The starting design is an antibody Fv, made of VH and VL chains, modelled against the helices and adjoining loops of an SCP2 domain-containing protein from Aeribacillus.

Target sequence: MFDFLLEKANDHHFLKPLFPARPMFIAFEFGQSIYCYQLDLEGLRRVDGNIESIDVKIIGNEEQMEELITGQLKLQQLMKLKAVKVEGRFRDILRLESVLSLLA

Starting design: VH: EVQLVQSGAEVKKPGSSVKVSCKASGGSFSGRAISWVRQAPGQGLEWMGVIFPRYGLTNYAQKFQGRVTITADESTSTAYMELSSLRSEDTAVYYCARKPPLRRGFSLGYWGQGTLVTVSS VL: NFMLTQPHSVSESPGKTVTISCTRSSGSISSNYYQWYQQRPGSAPTTVIYENKKRPSGVPDRFSGSIDSSSNSASLTISGLKTEDEADYYCQSGDGSRNIVVFGGGTKLTVL

Co-folded model of the target and the binder:
Amino acid sequence: MFDFLLEKANDHHFLKPLFPARPMFIAFEFGQSIYCYQLDLEGLRRVDGNIESIDVKIIGNEEQMEELITGQLKLQQLMKLKAVKVEGRFRDILRLESVLSLLA
Amino acid sequence: EVQLVQSGAEVKKPGSSVKVSCKASGGSFSGRAISWVRQAPGQGLEWMGVIFPRYGLTNYAQKFQGRVTITADESTSTAYMELSSLRSEDTAVYYCARKPPLRRGFSLGYWGQGTLVTVSS
Amino acid sequence: NFMLTQPHSVSESPGKTVTISCTRSSGSISSNYYQWYQQRPGSAPTTVIYENKKRPSGVPDRFSGSIDSSSNSASLTISGLKTEDEADYYCQSGDGSRNIVVFGGGTKLTVL
């Protein structure tokens, strides 16, 4: 599911000005699984789930994650529909939404 | 395999309404957007609106706002498009179409066979 | 909202190459993804290109798609034209933030 985002983020250098200078750690949680990613100026990569701090966590089911990562629904739309739960600082959530929109 | 099977052709009088069904099989129904697109004889494709069945979330093209209603029944995996106040200009083939999984850009990869609606006196 | 403009018709001989343009009226071509559909008379459309340049399984590699920022357009290119390529072709895009789908007016391809 998320390999698609890794491919796009890492192959498109013109997207790098939108990536954060400080590393941003992102968790996608569905079912009993947690998928963790690091986003920085070098791109997006999968990281070990033992990361001590997560900047943004998105909780939902597999179909809702697909809706998000393919751009079928925006993160803010999914939040308003109460389809996903999002934990994190507002600024980090807005940054993630902008990045996902360009990658999707 | 994903299939979209639509209801049969209809002949309607001006001023009446038509309701076209689109039954989906072979894949998740509730998590996929369904669009309705029409094509008048000899004319191009015209998008009418979309529904996200899980949420009942709809959006309609401005041209059809106020005359079109798109609904979905998750229990039967069926979407519906109802067009009211029919005119002769509404004579067209009406298609339902679904976004395939893991595609960006609102791709309409699965199409129903089309339903001819003829509006004549 | 934006519009997508296509030539009404194009024609070319078998074995040659044709390019069908799809020009966006406002905003950047790069803001959205573009699909191309083939439609034969009496049939539903079928996808030949999605996400600007990707081909569904079963679509031959002589079909290719591209976008061009300088002309603000998307293009479908069909090389090695065959008589079975004679059809109507539609470009399509959308605006994910508004859940809107936009079609071009369609192009009739004749293979002479």
């Amino acid at each position: 599911m998320f390999d698609f985002l890794l491919e796009k983020a890492n192959d498109h250098h013109f997207l790098k000005p939108l990536f954060p200078a400080r590393p941003m750690f992102i968790a996608f949680e569905f079912g009993q699984s947690i998928y963790c990613y690091q986003l920085d100026l070098e791109g997006l990569r999968r990281v070990d789930g033992n990361i001590e701090s997560i900047d943004v966590k998105i909780i939902g089911n597999e179909e809702q994650m697909e809706e998000l990562i393919t751009g079928q629904l925006k993160l803010q739309q999914l939040m308003k529909l109460k389809a996903v739960k999002v934990e994190g600082r507002f600024r980090d959530i807005l940054r993630l939404e902008s990045v996902l929109s360009l990658l999707a | 395999e994903v299939q979209l099977v639509q209801s049969g052709a209809e002949v309607k009088k001006p001023g009446s309404s038509v309701k076209v069904s689109c039954k989906a099989s072979g894949g998740s129904f509730s998590g996929r957007a369904i669009s309705w697109v029409r094509q008048a004889p000899g004319q191009g494709l015209e998008w009418m609106g979309v529904i996200f069945p899980r949420y009942g979330l709809t959006n309609y093209a401005q041209k059809f706002q106020g005359r079109v209603t798109i609904t979905a029944d998750e229990s039967t995996s069926t979407a519906y498009m109802e067009l009211s106040s029919l005119r002769s200009e509404d004579t067209a083939v009406y298609y339902c179409a679904r976004k395939p999984p893991l595609r960006r850009g609102f791709s309409l990869g699965y199409w129903g066979q089309g339903t001819l609606v003829t509006v004549s006196s | 909202n934006f519009m997508l403009t296509q030539p009404h018709s194009v024609s070319e001989s078998p074995g040659k190459t044709v390019t069908i343009s799809c020009t966006r009226s406002s905003g950047s071509i790069s803001s959205n993804y573009y699909q191309w559909y083939q439609q034969r008379p009496g049939s539903a459309p079928t996808t030949v290109i999605y996400e600007n340049k990707k081909r569904p399984s079963g679509v031959p590699d002589r079909f290719s798609g591209s976008i061009d920022s300088s002309s603000n357009s998307a293009s479908l290119t069909i090389s090695g034209l065959k008589t079975e390529d004679e059809a109507d072709y539609y470009c399509q895009s959308g605006d994910g933030s508004r859940n809107i789908v936009v079609f071009g007016g369609g192009t009739k391809l004749t293979v002479l």

Numbering runs sequentially along each chain rather than by an antibody scheme. The structures, and every verdict on whether an edit helps, harms or leaves binding alone, come from computation rather than experiment.

VH faces several target glutamates: VH Ser28 and Arg54 meet Glu63, VH Arg32 and Leu102 meet Glu66, and VH Tyr55 hydrogen-bonds to Glu67. That tyrosine also rests on target Leu73, Leu81 and Ala83. VH Phe52, Lys99 and Phe106 gather around target Gln72, while VH Arg104 lies against target Phe4 and Thr70. VL Tyr33 hydrogen-bonds to target Lys8.

Each step edits the parent sequence, meaning the best design so far.

## Step 1: VH 99

What does VH Lys99Arg, an exchange of positive side chains in CDR-H3, do?

Result: The modelled interface improves, and the edit is carried forward. Lysine simply leans on target Gln72. Arginine keeps that contact, hydrogen-bonds to the same residue and forms a salt bridge with target Glu66. Its broad guanidinium group probably suits a position between two polar partners.

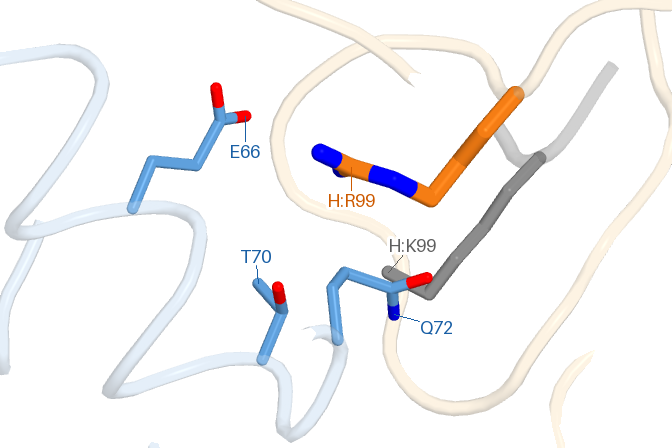
VH Lys99Arg, with the old side chain gray, the new one orange and target Glu66, Thr70 and Gln72 blue. In every panel, a dashed line is a polar contact in that particular model; some don't hold up in repeat predictions, and the text doesn't count them.

## Step 2: VH 52 and 54

How does VH Phe52Tyr + Arg54Ser fare in CDR-H2?

Result: Predicted affinity is about the same, so the parent sequence stays. The tyrosine adds a hydrogen bond to the backbone of target Gln72, but the serine gives up a salt bridge to target Glu63, and VH Arg32 loses its own to target Glu66. Gains and losses may cancel.

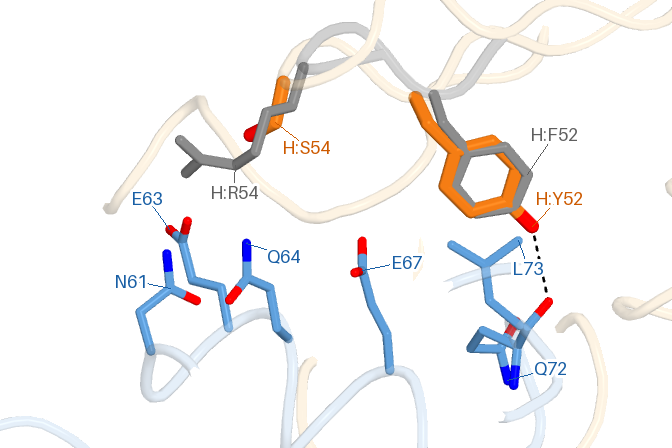
VH Phe52Tyr + Arg54Ser beside target Glu63, Gln72 and Leu73.

## Step 3: VH 31, 52 and 106

What follows from VH Gly31Arg + Phe52Val + Phe106Ser, one edit in each CDR of that chain?

Result: The variant is far inferior by the score and cannot be placed reliably on the target. In the parent sequence, the two phenylalanines cover target Leu73 and Gln72. Removing those rings could be costly, as could adding bulk at the glycine.

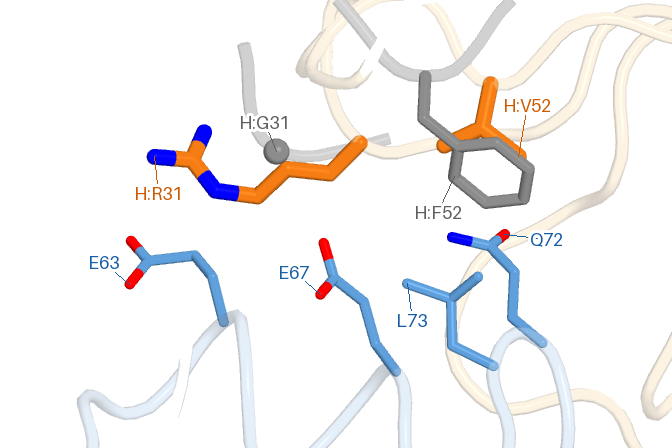
VH Gly31Arg + Phe52Val with target Glu63, Glu67, Gln72 and Leu73.

## Step 4: VH 102

What happens when VH Leu102Gly removes a CDR-H3 side chain?

Result: The edit is predicted to diminish binding. The backbone hydrogen bond to target Glu66 survives, but leucine's packing against target Met1, Phe4 and Glu66 disappears, along with the VH Arg32 salt bridge. Nonpolar bulk appears useful here, and glycine may also loosen the loop.

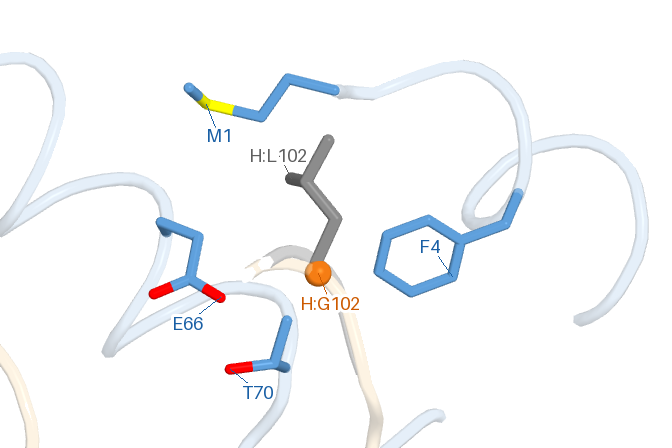
VH Leu102Gly near target Met1, Phe4 and Glu66.

## Step 5: VH 28, VL 96 and 97

How does the design respond to VH Ser28Glu + VL Gly96Asp + VL Ser97Val?

Result: The modelled interface deteriorates sharply, leaving no dependable pose. VH Ser28 hydrogen-bonds to target Glu63 in the parent sequence, so a glutamate there may be repelled. The original CDR-L3 residues only graze the area around target Lys74, though their replacements could share the blame.

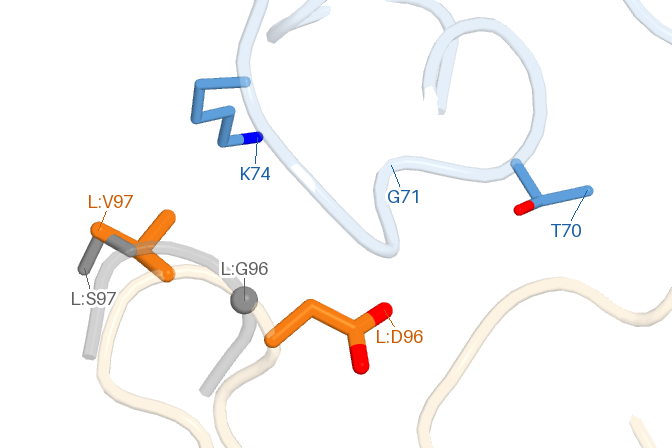
VL Gly96Asp + Ser97Val with target Thr70, Gly71 and Lys74.

## Step 6: VH 101 and 103

What comes of VH Pro101Tyr + Arg103Leu in CDR-H3?

Result: The variant is level by the score and is not kept. Where proline only skims target Glu66, tyrosine lies against it and hydrogen-bonds to target Glu62. The leucine, like the arginine before it, hardly reaches the target. Elsewhere, VH Tyr55 gains packing against target Glu67 and VH Arg32 loses its salt bridge.

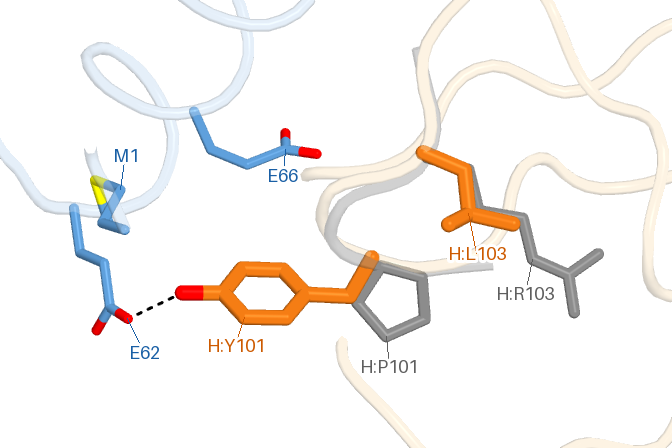
VH Pro101Tyr + Arg103Leu with target Met1, Glu62 and Glu66.

## Step 7: VH 28 and 101

Does VH Ser28Arg + Pro101Gly shift the prediction?

Result: Predicted affinity is much lower, and the pose becomes uncertain. Arginine replaces the serine that hydrogen-bonds to target Glu63, and glycine replaces a rigid proline near target Glu66. A positive charge might seem suited to this acidic surface, but extra bulk or a more flexible CDR-H3 may outweigh any attraction.

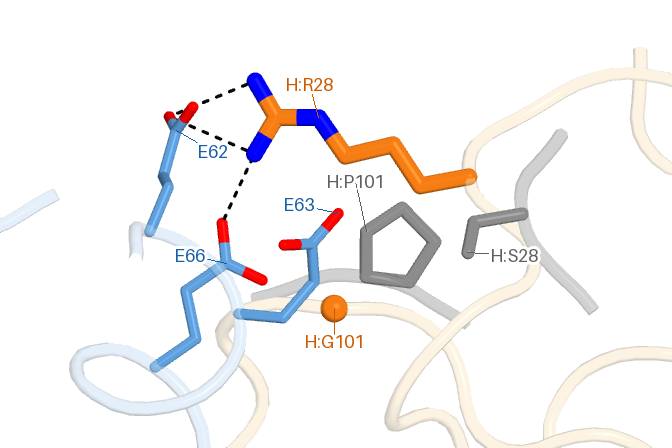
VH Ser28Arg + Pro101Gly near target Glu62, Glu63 and Glu66.

## Step 8: VH 52

What does VH Phe52Tyr do alone?

Result: Predicted binding is essentially unchanged, and the parent sequence stands. Either ring sits against target Leu73, and tyrosine again hydrogen-bonds to the backbone of target Gln72. That bond may only repay the cost of taking the hydroxyl out of water.

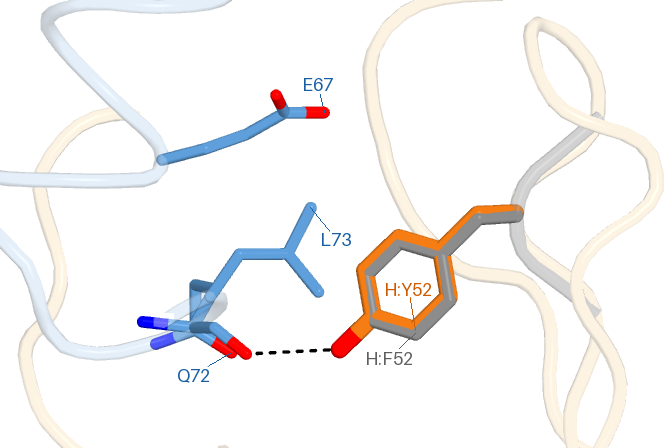
VH Phe52Tyr beside target Glu67, Gln72 and Leu73.

## Step 9: VH 54

And how does VH Arg54Ser fare by itself?

Result: The modelled interface holds steady, so the edit is not adopted here. A hydrogen bond replaces the salt bridge to target Glu63, and VH Tyr55 gains packing against target Glu67. A small polar side chain apparently serves as well as the long charged one.

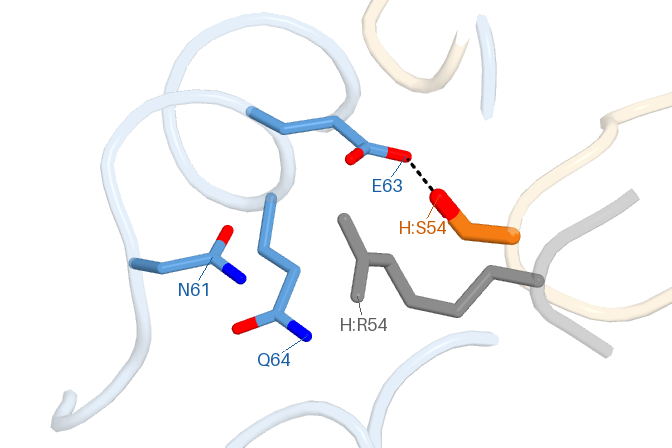
VH Arg54Ser with target Asn61, Glu63 and Gln64.

## Step 10: VH 55

What is the effect of VH Tyr55Asp in CDR-H2?

Result: This edit is predicted to diminish binding greatly, and no trustworthy pose emerges. Tyrosine covers target Leu73, Leu81 and Ala83 while hydrogen-bonding to target Glu67. Aspartate probably fails in both roles, being too small and polar for the hydrophobic patch and carrying the same charge as the glutamate.

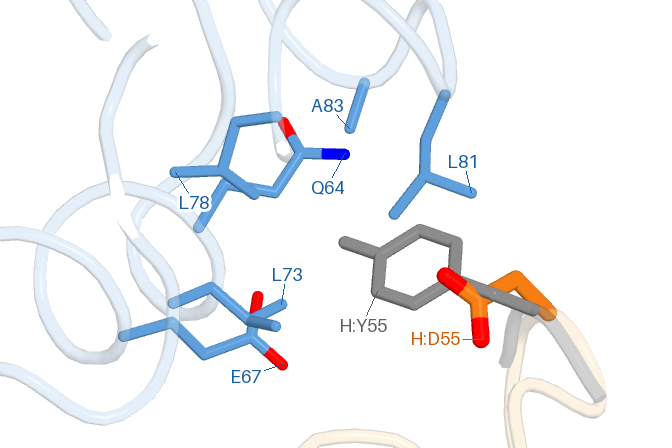
VH Tyr55Asp laid onto the earlier design's pose, with target Glu67, Leu73, Leu81 and Ala83.

## Step 11: VH 103

How does VH Arg103Leu perform without a second edit?

Result: It is inferior by the score. Both side chains merely brush target Thr70 and Gln72, but neighbouring VH Arg104 loses its packing against that threonine, suggesting an indirect effect on the loop. In step 6, VH Pro101Tyr may have offset this cost.

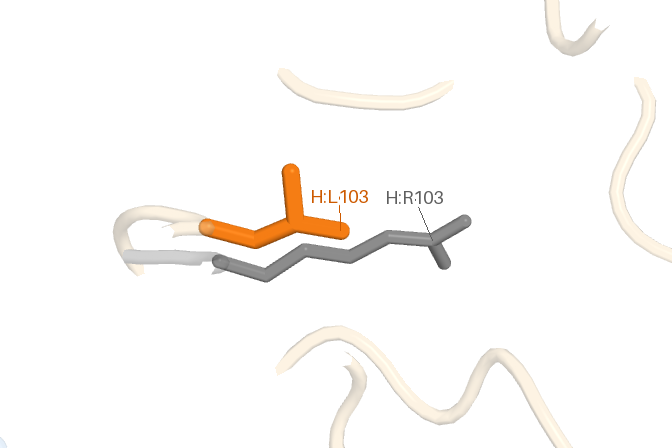
VH Arg103Leu, with no target residue close enough to be drawn.

## Step 12: VH 33, 53 and 54

What does VH Ala33Ile + Pro53Ala + Arg54Ser bring to CDR-H1 and CDR-H2?

Result: The combination is predicted to boost binding and becomes the parent sequence. Isoleucine reaches target Gln72, where alanine made no lasting contact. VH position 53 stays out of steady contact, and the serine trades a salt bridge for a hydrogen bond to target Glu63.

Elsewhere, VH Arg104 exchanges target Thr70 for Lys8 and the backbone of target Leu103, VH Tyr55 settles against target Glu67, and VH Arg32 loses its salt bridge. Since the serine was neutral alone, one or both of the other edits probably matter, but neither is isolated.

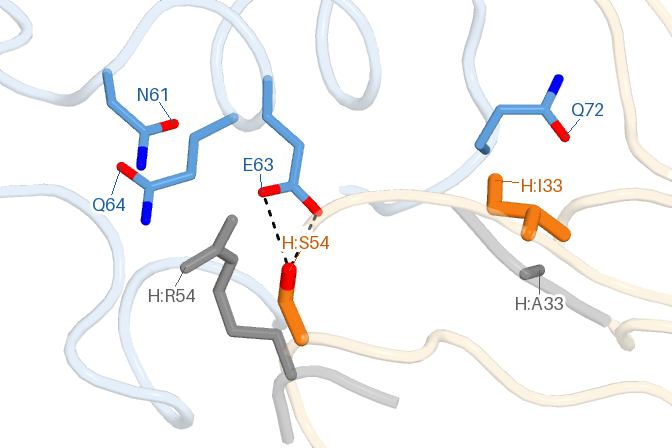
VH Ala33Ile + Arg54Ser near target Glu63, Gln64 and Gln72.

## Step 13: VH 99 and VL 97

Where does VH Arg99Glu + VL Ser97Thr take the design?

Result: Predicted affinity is far lower, with no reliable placement. The arginine's salt bridge to target Glu66 would give way to two opposing negative charges, a likely cause. VL Ser97 has only glancing contact with target Gly71 and Lys74, though its edit is not tested separately.

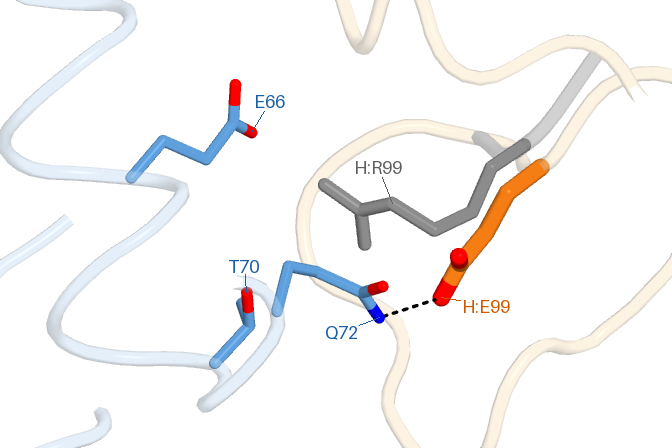
VH Arg99Glu with target Glu66, Thr70 and Gln72.

## Step 14: VL 51 and 96

What happens with VL Glu51Trp + Gly96Ser?

Result: The modelled interface deteriorates severely, and its geometry is left in doubt. The CDR-L2 glutamate sits near the like charge of target Glu7, yet any relief from removing it is outweighed. Tryptophan may be too large, or CDR-L3 may need its glycine beside target Gly71.

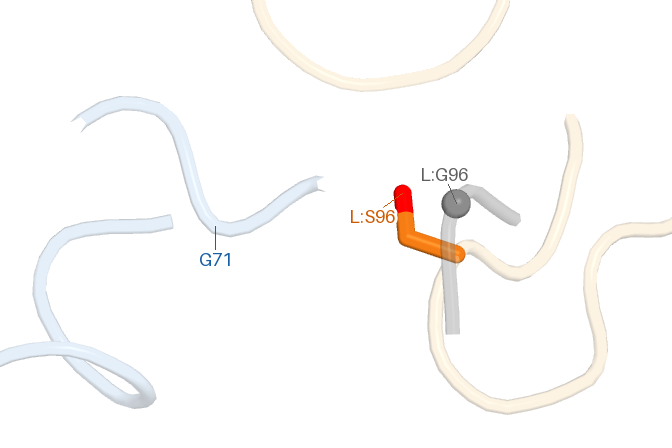
VL Gly96Ser beside target Gly71.

## Step 15: VH 31 and VL 33

How does VH Gly31Leu + VL Tyr33Phe compare with the parent sequence?

Result: Predicted affinity is lower. VH position 31 makes no lasting contact either way. Without its hydroxyl, the CDR-L1 ring loses the hydrogen bond to target Lys8 and rests on target Ala104. VH Arg104 and VL Lys54 also lose salt bridges to target Glu7, although VH Arg32 regains its own to target Glu66. Disruption of the polar network around the tyrosine is a plausible explanation.

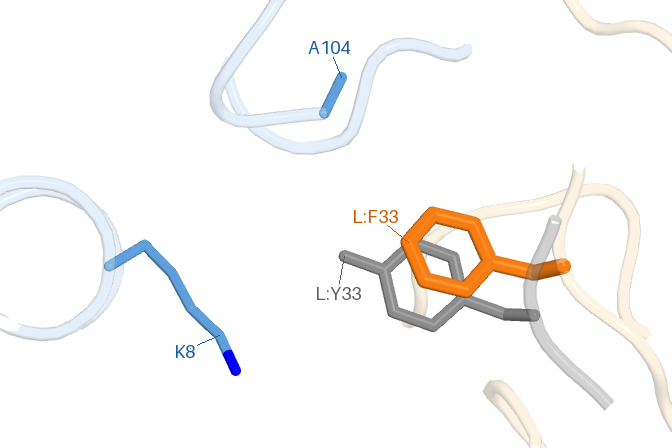
VL Tyr33Phe with target Lys8 and Ala104.

## Step 16: VH 31 and 54

What do the edits VH Gly31Arg + Ser54His yield?

Result: By the score the variant is greatly inferior, and it has no convincing pose. Histidine replaces the serine bonded to target Glu63, and both edits add bulk. VH Gly31Arg also featured in the large drop of step 3, which makes it a suspect without proving the case.

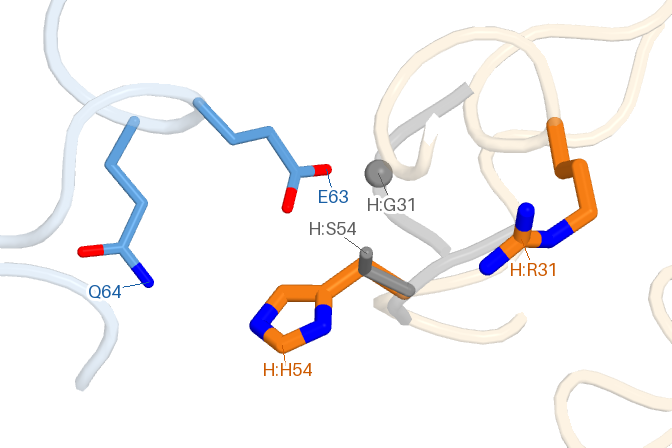
VH Gly31Arg + Ser54His laid onto the earlier design's pose, with target Glu63 and Gln64.

## Step 17: VH 31 and 52

What happens when VH Gly31Leu + Phe52Tyr are paired?

Result: The modelled interface improves, and both edits are kept. The leucine, like the glycine, has no persistent target contact. The tyrosine stays against target Leu73 but lacks phenylalanine's packing against target Gln72. These contacts do not explain the gain, and neither edit is tested alone on this parent sequence.

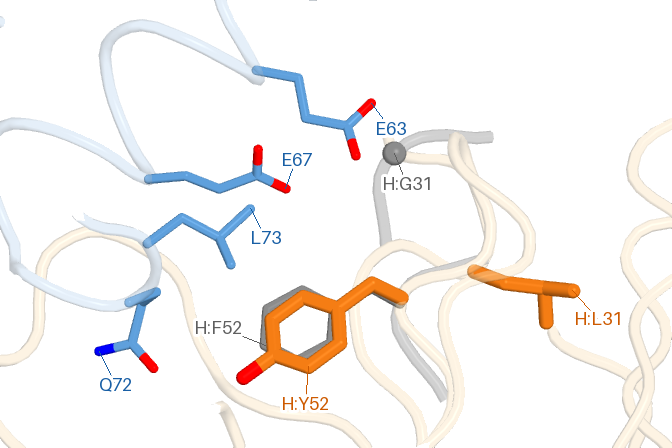
VH Gly31Leu + Phe52Tyr with target Glu63, Glu67, Gln72 and Leu73.

## The best design

The design from step 17 is the best overall, far superior to the start by the score and with a confidently predicted interface. It carries VH Gly31Leu + Ala33Ile + Phe52Tyr + Pro53Ala + Arg54Ser + Lys99Arg, with VL unchanged.

Final design: VH: EVQLVQSGAEVKKPGSSVKVSCKASGGSFSLRIISWVRQAPGQGLEWMGVIYASYGLTNYAQKFQGRVTITADESTSTAYMELSSLRSEDTAVYYCARRPPLRRGFSLGYWGQGTLVTVSS VL: NFMLTQPHSVSESPGKTVTISCTRSSGSISSNYYQWYQQRPGSAPTTVIYENKKRPSGVPDRFSGSIDSSSNSASLTISGLKTEDEADYYCQSGDGSRNIVVFGGGTKLTVL

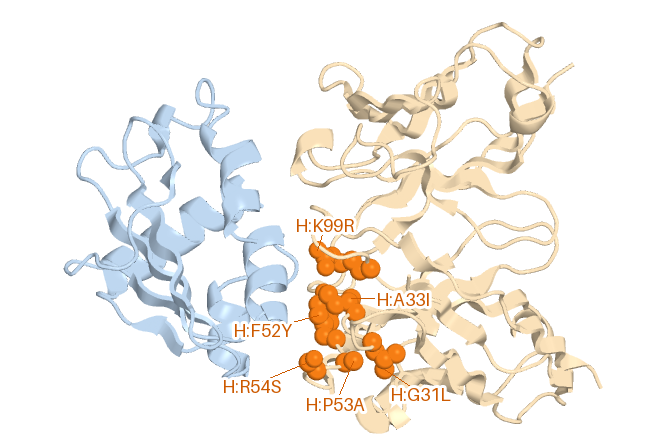
The whole final complex, with the target pale blue, the binder pale orange and side chains that differ from the start as orange spheres.

## What this target wants

The predictions favor a binder that combines polar bonds to the target's glutamates with cover for nearby hydrophobic residues. Single edits support arginine at VH 99, linking target Glu66 and Gln72; tyrosine at VH 55, spanning target Glu67 and the Leu73 patch; and leucine at VH 102, against target Phe4. They also favor arginine over leucine at VH 103.

VH 52 accepts phenylalanine or tyrosine against target Leu73, and VH 54 accepts serine or arginine opposite target Glu63. Combined edits give less direct support to isoleucine at VH 33 with alanine at VH 53, and to leucine at VH 31 with tyrosine at VH 52. They also suggest preserving the bonds from VL Tyr33 to target Lys8, and from VH Arg104 and VL Lys54 to target Glu7.

The predictions argue against acidic side chains facing target Glu63, Glu66 or Glu67, and against stripping away the large side chains that supply packing. Arginine at VH 31 and replacements for VL Gly96 deserve caution too, although both are tested only alongside other edits.